Designing a nanobody against dTMP kinase

The target is dTMP kinase from Acetobacteraceae, an enzyme that phosphorylates thymidine monophosphate.

Target sequence: MTKGLFVTLEGSEGVGKSTQLRLLQSALASLGHDVLTTREPGGSPGAEDLRQLLLFGKNPLSLRSEILTHFAARADHLDNMITPALARGQIVVCDRFTDSTMAYQGYGRAEGDPDVLDLIARLQNQLGQDPDVTFLLEAPRNVARLRLAARGAPVDRYEQSDE

Starting nanobody: QVQLVESGGGLVQAGASLRLSCAASGSIDDDNIVGIGWYRQAPGKQRELVAAIVVILGITNYADSVKGRFTISRDRAKNMVYLQMNSLKPEDTAVYYCNFLFLLDSGPENSWGQGTQVTVSS

Computed backbone of the complex, before any changes:
């Protein structure tokens, strides 16, 4: 049984990310791979409901609540979409994952508070599914280029290209 | 501009082995390579993927018809790509093409060689 491959796409929000995702999917398909694309927060129906709360909810969430809600959505997305696809041997390319939570909530909102970084890390450990490959988008605003990151290696978020 | 030249084809008996080579030259930026592959086209048929190295993911892919018999490999230092073909069958008869798939700022771009003929007689 061929095991699938879990690929994540990280980097700044901007032009070209969804285009690069489609180009990557097409390139991998031409090499004979069945590719499922998705994104976070969202993907599965339950995660899409939580996405609406996170992005468009009327009231602010506490930082801890925001992190936990991201991980609730992530768990539903893994359980109902990503893990089954990987079991079928598909390559899953997911736009954002826990590295985004670490960047935005950990280093952003929490300003690198070690207790918050530790919370995010422990939540990720409970999920039990890490990316096999992470691409970092480094591009001028109108052009995007994928850059490979080593599987499992910490990525210094301050080294990422930001437009 | 990447230029690809295949070699190593020929006429062989069923059960024999051949090793195809693909010499790559020109401006090659490994950071842009998505995949490197061998395709084949028999007369009157569509070109089909035989084997690929998915460089950005570090995995390989083989057509079912060649699994266990063919092996793709790359010598990065020499800019060479190989296809080792063992236990050849008459249905392996085709023109074999080397391919590099790049993902450039302008989008995906394939580079193809001119092909090398492999003929397997029964």
């Amino acid at each position: 049984m061929t095991k699938g491959l879990f690929v994540t796409l990280e980097g700044s929000e901007g032009v070209g990310k969804s285009t690069q995702l489609r180009l990557l999917q097409s390139a991998l398909a031409s090499l004979g791979h069945d590719v499922l694309t998705t994104r976070e927060p969202g993907g599965s129906p339950g995660a899409e409901d939580l996405r609406q709360l996170l992005l468009f909810g009327k009231n602010p969430l506490s930082l801890r609540s925001e992190i936990l809600t991201h991980f609730a959505a992530r768990a539903d997305h893994l359980d109902n979409m990503i893990t089954p696809a990987l079991a079928r041997g598909q390559i899953v390319v997911c736009d954002r994952f826990t590295d985004s939570t670490m960047a935005y909530q950990g280093y952003g909102r929490a300003e690198g508070d070690p207790d918050v970084l530790d919370l995010i890390a422990r939540l990720q450990n409970q999920l039990g599914q890490d990316p096999d490959v992470t691409f970092l988008l480094e591009a001028p605003r109108n052009v995007a280029r994928l850059r490979l990151a080593a599987r499992g290696a910490p990525v210094d978020r301050y080294e990422q290209s930001d437009e | 501009q990447v230029q690809l030249v295949e070699s190593g084809g020929g006429l062989v008996q069923a059960g024999a082995s051949l090793r195809l080579s693909c010499a790559a030259s020109g401006s090659i930026d490994d950071d842009n390579i998505v995949g490197i592959g061998w395709y084949r086209q028999a007369p009157g048929k569509q070109r089909e993927l035989v084997a690929a190295i998915v460089v950005i993911l570090g995995i390989t892919n083989y057509a079912d018809s060649v699994k266990g018999r063919f092996t793709i490999s790359r010598d990065r230092a020499k800019n060479m790509v190989y296809l080792q073909m063992n236990s050849l069958k008459p249905e392996d008869t085709a023109v074999y093409y080397c391919n590099f798939l790049f993902l450039l700022d302008s989008g995906p771009e394939n580079s193809w060689g001119q092909g090398t003929q492999v003929t397997v007689s029964s």

The site comprises a helix from target Thr19 to Leu31, the loop residues Gly32 and His33, and strands bearing Leu5, Val7, Ile91, Val133 and Phe135. Numbering is sequential, even for the nanobody. Every structure, gain, loss and tie here is computed rather than measured. Each mutant is made from the incumbent, the best design so far, and compared with it.

Should we worry that N32Y in CDR1 and P108I in CDR3 might harm binding?

Result: No, binding is predicted to improve, and both mutations are kept. Binder Tyr32 rests against and hydrogen-bonds to target Arg145, where asparagine had no steady partner. Ile108 keeps proline's contact with target Leu23 and adds Ala27, plausibly covering more of the nonpolar helix face.

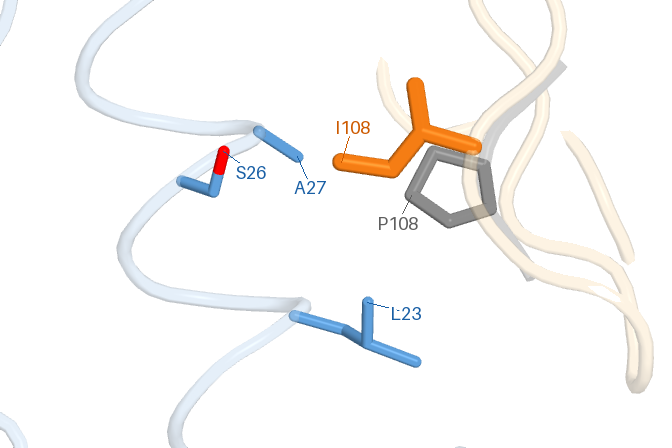
P108I beside target Leu23, Ser26 and Ala27, with the old side chain gray, the new one orange and target residues blue. Each close-up shows one of several predicted models, with close polar atoms joined by dashes; the text goes by what most predictions agree on, which may be fewer bonds.

Where does the mutant with I59L in CDR2 and G107R in CDR3 land?

Result: Above the incumbent in predicted binding, so both carry forward. Binder Ile59 only grazed target His33, whereas leucine, branched farther out, reaches Leu5. Arg107, like glycine, merely brushes target Leu23. Binder Asn61 and Asp105 gain hydrogen bonds to target Gly32 and Gln20, while Tyr32 loses Arg145, suggesting that this contact is dispensable.

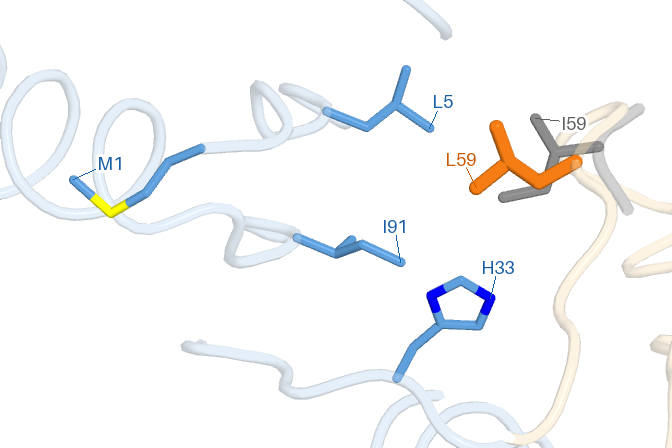
I59L beside target Leu5, His33 and Ile91.

Are D105Q and S106I in CDR3 expected to enhance or reduce affinity?

Result: They are expected to reduce it, and are dropped. Binder position 105 keeps its backbone hydrogen bond to target Gln20, and 106 still only skims Gln20 and Leu23. These contacts do not explain the loss.

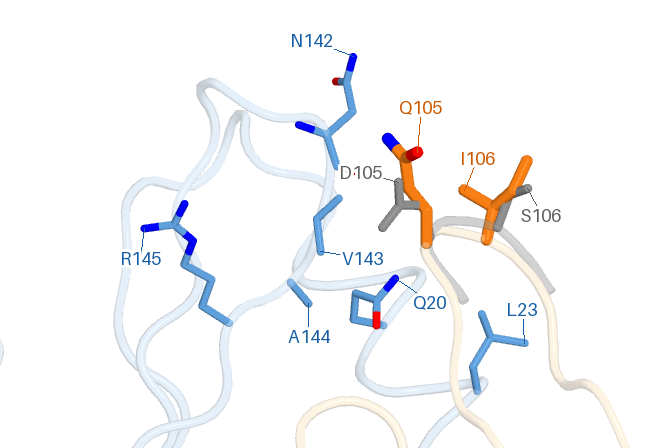
D105Q and S106I near target Gln20, Leu23 and Arg145.

Would G35V in CDR1, with I56M and L57W in CDR2, disrupt binding?

Result: Yes, predicted binding falls sharply, and no reliable pose emerges. In the incumbent, Gly35 lies near target Leu31, Ile56 meets Phe135, and Leu57 nestles among Leu5, Leu28, Ile91, Val133 and Phe135. Tryptophan may overfill that hollow, though any of the mutations could be responsible.

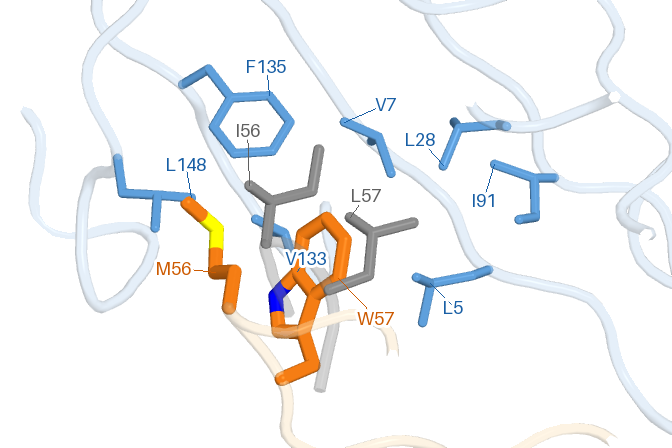
L57W and I56M laid onto the incumbent's pose, near target Leu5, Leu28, Val133 and Phe135.

Is there cause for concern in I36V in CDR1, with L104Y and S106D in CDR3?

Result: No, modelled binding improves, and this becomes the incumbent. Binder position 36 stays off the target, and 106 stays marginal. Leu104 only skirted the helix, but Tyr104 hydrogen-bonds through its backbone to target Gln20. Binder Val54 also gains target Leu28, and Ile91 passes from binder Leu57 to Leu59, so the benefit may come from a general resettling.

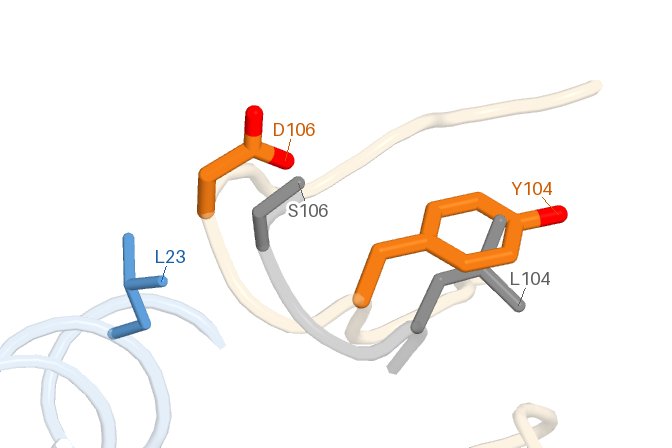
L104Y and S106D near target Leu23.

How does the CDR2 mutant with I56V and N61F compare with the incumbent?

Result: It is predicted to fall far below, with no trustworthy pose. Binder Ile56 touched target Phe135, while Asn61 lay against Gly32 and His33 and hydrogen-bonded to the backbone of Leu31 and Gly32. Valine has less reach, and phenylalanine's side chain cannot make those bonds.

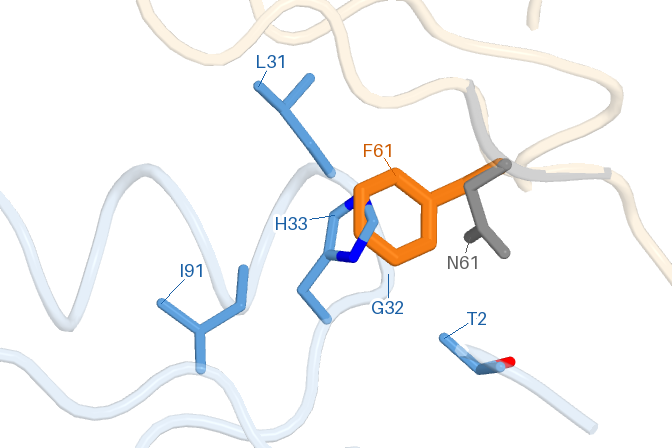
N61F laid onto the incumbent's pose, near target Leu31, Gly32 and His33.

Should D30E and I33L in CDR1, with L103I in CDR3, raise or lower affinity?

Result: They are expected to raise it, and all are retained. Neither CDR1 position holds a steady contact before or after. Binder Ile103 keeps leucine's contacts with target Leu23 and Leu24 and adds Ala27. A closer fit to the helix is a plausible cause, though untested alone.

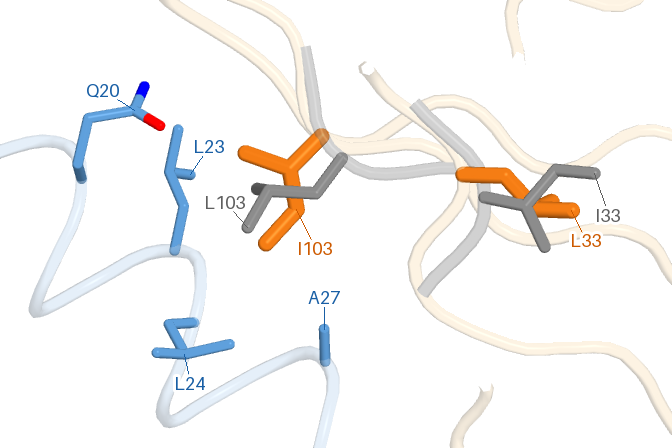
L103I and I33L, with target Gln20, Leu23, Leu24 and Ala27.

Would L59F in CDR2 and R107L in CDR3 disturb binding?

Result: Yes, the predicted loss is large. Binder Phe59 meets the same target residues as leucine, Leu5, His33 and Ile91, and position 107 remains peripheral. However, binder Val54 loses Leu28, Leu57 loses Val7, and Tyr104 loses its bond to Gln20. The larger ring may nudge its neighbors out of place.

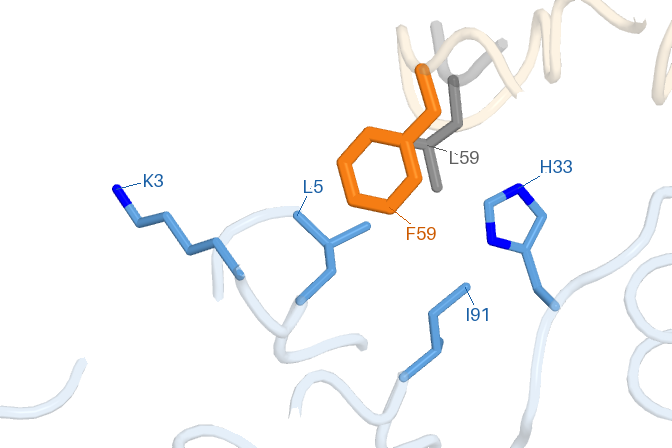
L59F beside target Leu5, His33 and Ile91.

Should we be wary of G35Y in CDR1 and A52F in CDR2?

Result: Yes, binding is predicted to worsen greatly, and the pose becomes uncertain. Binder Gly35 just reached target Leu31, and Ala52 sat against it. Both are tiny, so there is probably too little room for aromatic rings.

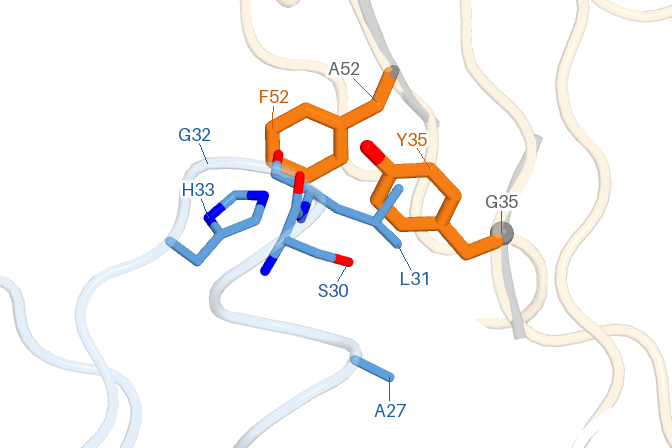
G35Y and A52F laid onto the incumbent's pose, near target Ser30, Leu31 and His33.

Where do V54T and T60I in CDR2 leave the design?

Result: About on par in predicted binding, so the incumbent stays. Threonine, shaped like valine but bearing a hydroxyl, keeps target Leu31 and trades Leu28 for contact and a hydrogen bond with His33. Binder position 60 loses its faint touch on His33. Gains and losses may roughly cancel.

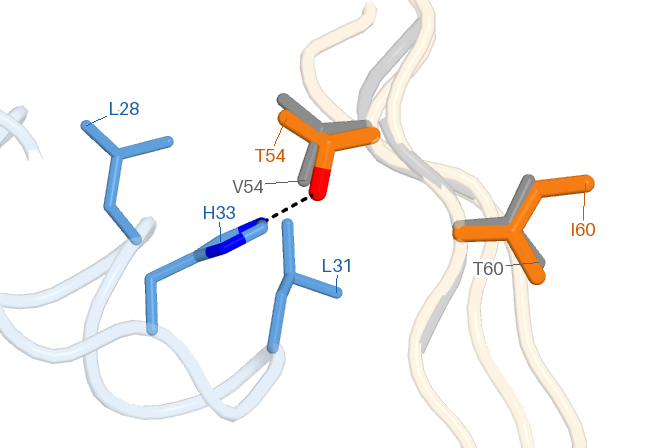
V54T and T60I near target Leu28, Leu31 and His33.

Is I56S in CDR2, with D106P and R107S in CDR3, expected to strengthen or weaken binding?

Result: It is expected to weaken it greatly. Binder Ser56 still meets target Phe135, but offers less nonpolar surface. Pro106 settles against Leu23, and Ser107 loses touch. Binder Val34 gains helix contacts while Leu59 loses Ile91 and Ile103 loses Ala27, suggesting a less favorable seating.

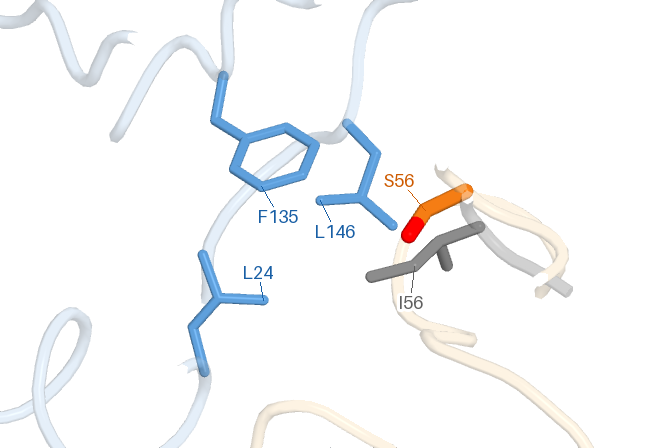
I56S near target Leu24, Phe135 and Leu146.

Would A52M and L57M in CDR2, with D106E in CDR3, upset binding?

Result: Yes, computed binding drops steeply, without a dependable pose. Binder Asp106 hardly met the target, but Ala52 abutted Leu31, and Leu57 filled the hollow lined by Leu5, Val7, Leu28, Val133 and Phe135. Long, flexible methionine may crowd the first spot or fit the second poorly.

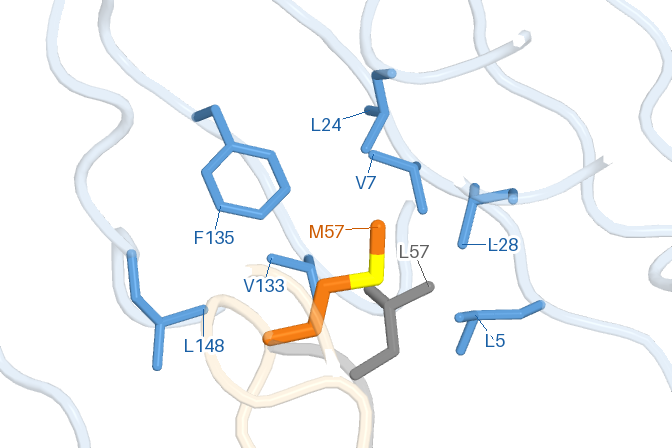
L57M laid onto the incumbent's pose, among target Leu5, Val7, Leu28, Val133 and Phe135.

Need we worry about V54F and T60Q in CDR2, with I103H in CDR3?

Result: Yes, predicted binding is much worse. Binder Phe54 adds target Leu24, Gln60 stays marginal, and His103 exchanges Ala27 for a hydrogen bond to Gln20. Meanwhile, binder Leu57 loses Leu5, Val7 and Leu28, perhaps because the ring at 54 pries it from the hollow.

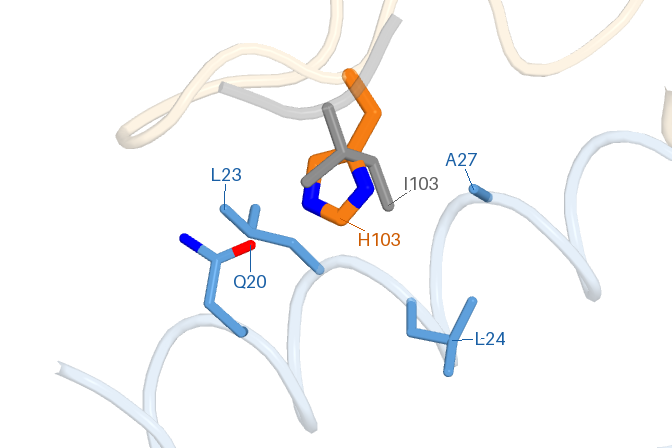
I103H beside target Gln20, Leu23, Leu24 and Ala27.

Where does the mutant with A52Q in CDR2 and R107Y in CDR3 stand?

Result: Far below the incumbent, by prediction. Binder Gln52 replaces alanine's nonpolar contact with hydrogen bonds to target His33 and the Leu31 backbone, while Tyr107 stays peripheral. Binder Leu49, Val54 and Leu57 lose Leu31, Leu28 and Val7, respectively. The new bonds apparently cannot repay the lost packing.

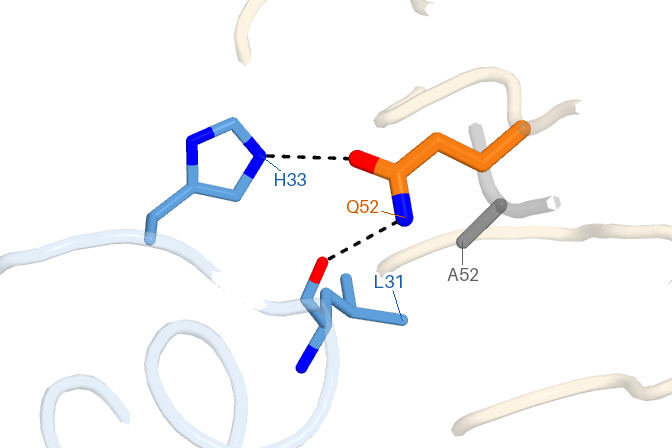
A52Q beside target Leu31 and His33.

Are I56Y and N61Y in CDR2, with I103A in CDR3, expected to help or hurt affinity?

Result: They are expected to hurt it badly, and no credible pose remains. Tyrosines add bulk beside target Phe135 and replace the binder amide that bonded to Leu31 and Gly32. Alanine is probably too short to span target Leu23, Leu24 and Ala27.

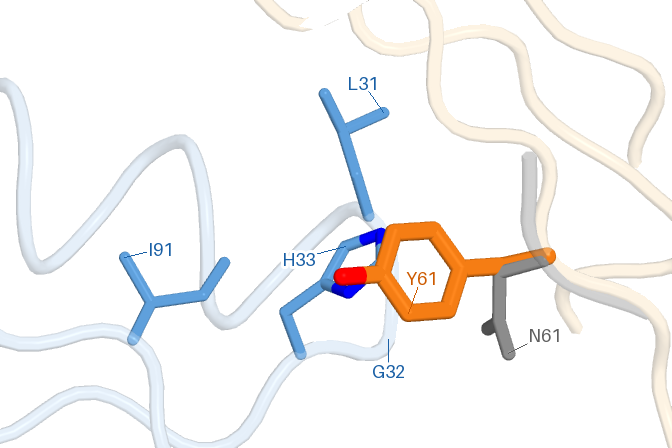
N61Y laid onto the incumbent's pose, near target Leu31, Gly32 and His33.

Would I103N and D105Q in CDR3 disrupt binding?

Result: Yes, severely, according to the model. Binder Asn103 hydrogen-bonds to target Gln20 but gives up Leu23, Leu24 and Ala27, which likely suit a nonpolar partner. Gln105 keeps its backbone bond to Gln20, while Tyr104 loses its own. D105Q also appeared in an earlier weakened mutant, so it may share the blame.

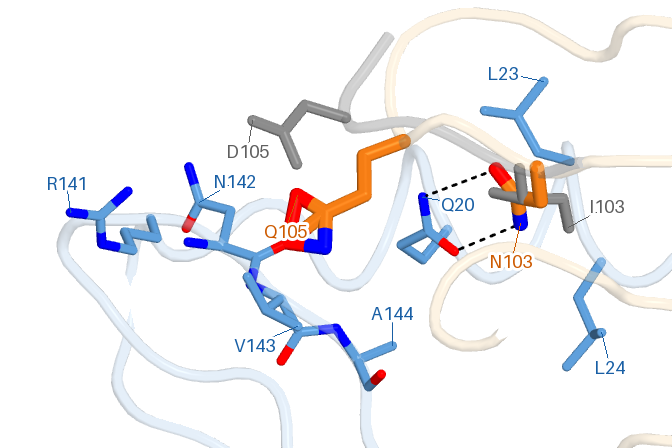
D105Q and I103N near target Gln20, Leu23 and Leu24.

The best design carries D30E, N32Y, I33L, I36V, I59L, L103I, L104Y, S106D, G107R and P108I. It is predicted to bind far better than the start, with a confidently modelled interface.

Final nanobody: QVQLVESGGGLVQAGASLRLSCAASGSIDEDYLVGVGWYRQAPGKQRELVAAIVVILGLTNYADSVKGRFTISRDRAKNMVYLQMNSLKPEDTAVYYCNFLFIYDDRIENSWGQGTQVTVSS

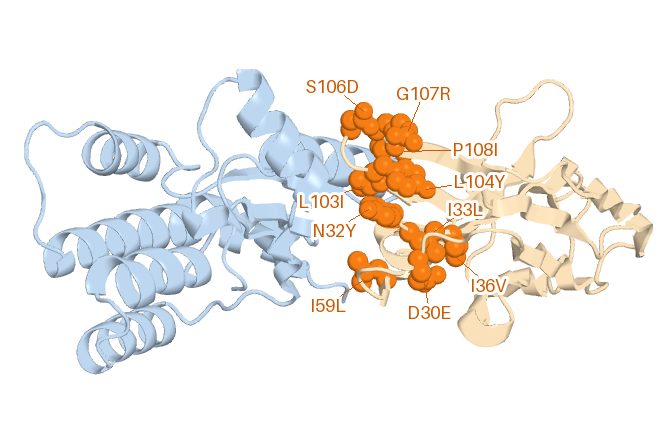
The final complex, with the target pale blue, the binder pale orange and side chains that differ from the start as orange spheres.

The predictions favor medium-sized aliphatic side chains on this largely nonpolar site. In CDR2, binder Leu57 fills the hollow between helix and strands, flanked by Ile56 on target Phe135 and Leu59 on Leu5, His33 and Ile91. Binder Leu101, Ile103 and Ile108 cover the helix around target Leu23 and Ala27. Target Leu31 is best met by binder Leu49, a small residue at 52, and valine or possibly threonine at 54.

Favored polar contacts lie at the edges: binder Tyr39 and Asn61 bond to the target backbone from Ser30 to Gly32, and the backbone of Tyr104 and Asp105 bonds to Gln20. The predictions argue against enlarging binder positions 35 and 52, placing aromatics at 54, 56, 57, 59 or 61, and trading nonpolar contact at 103 for a hydrogen bond. Because the mutations came in groups, these preferences remain inferences.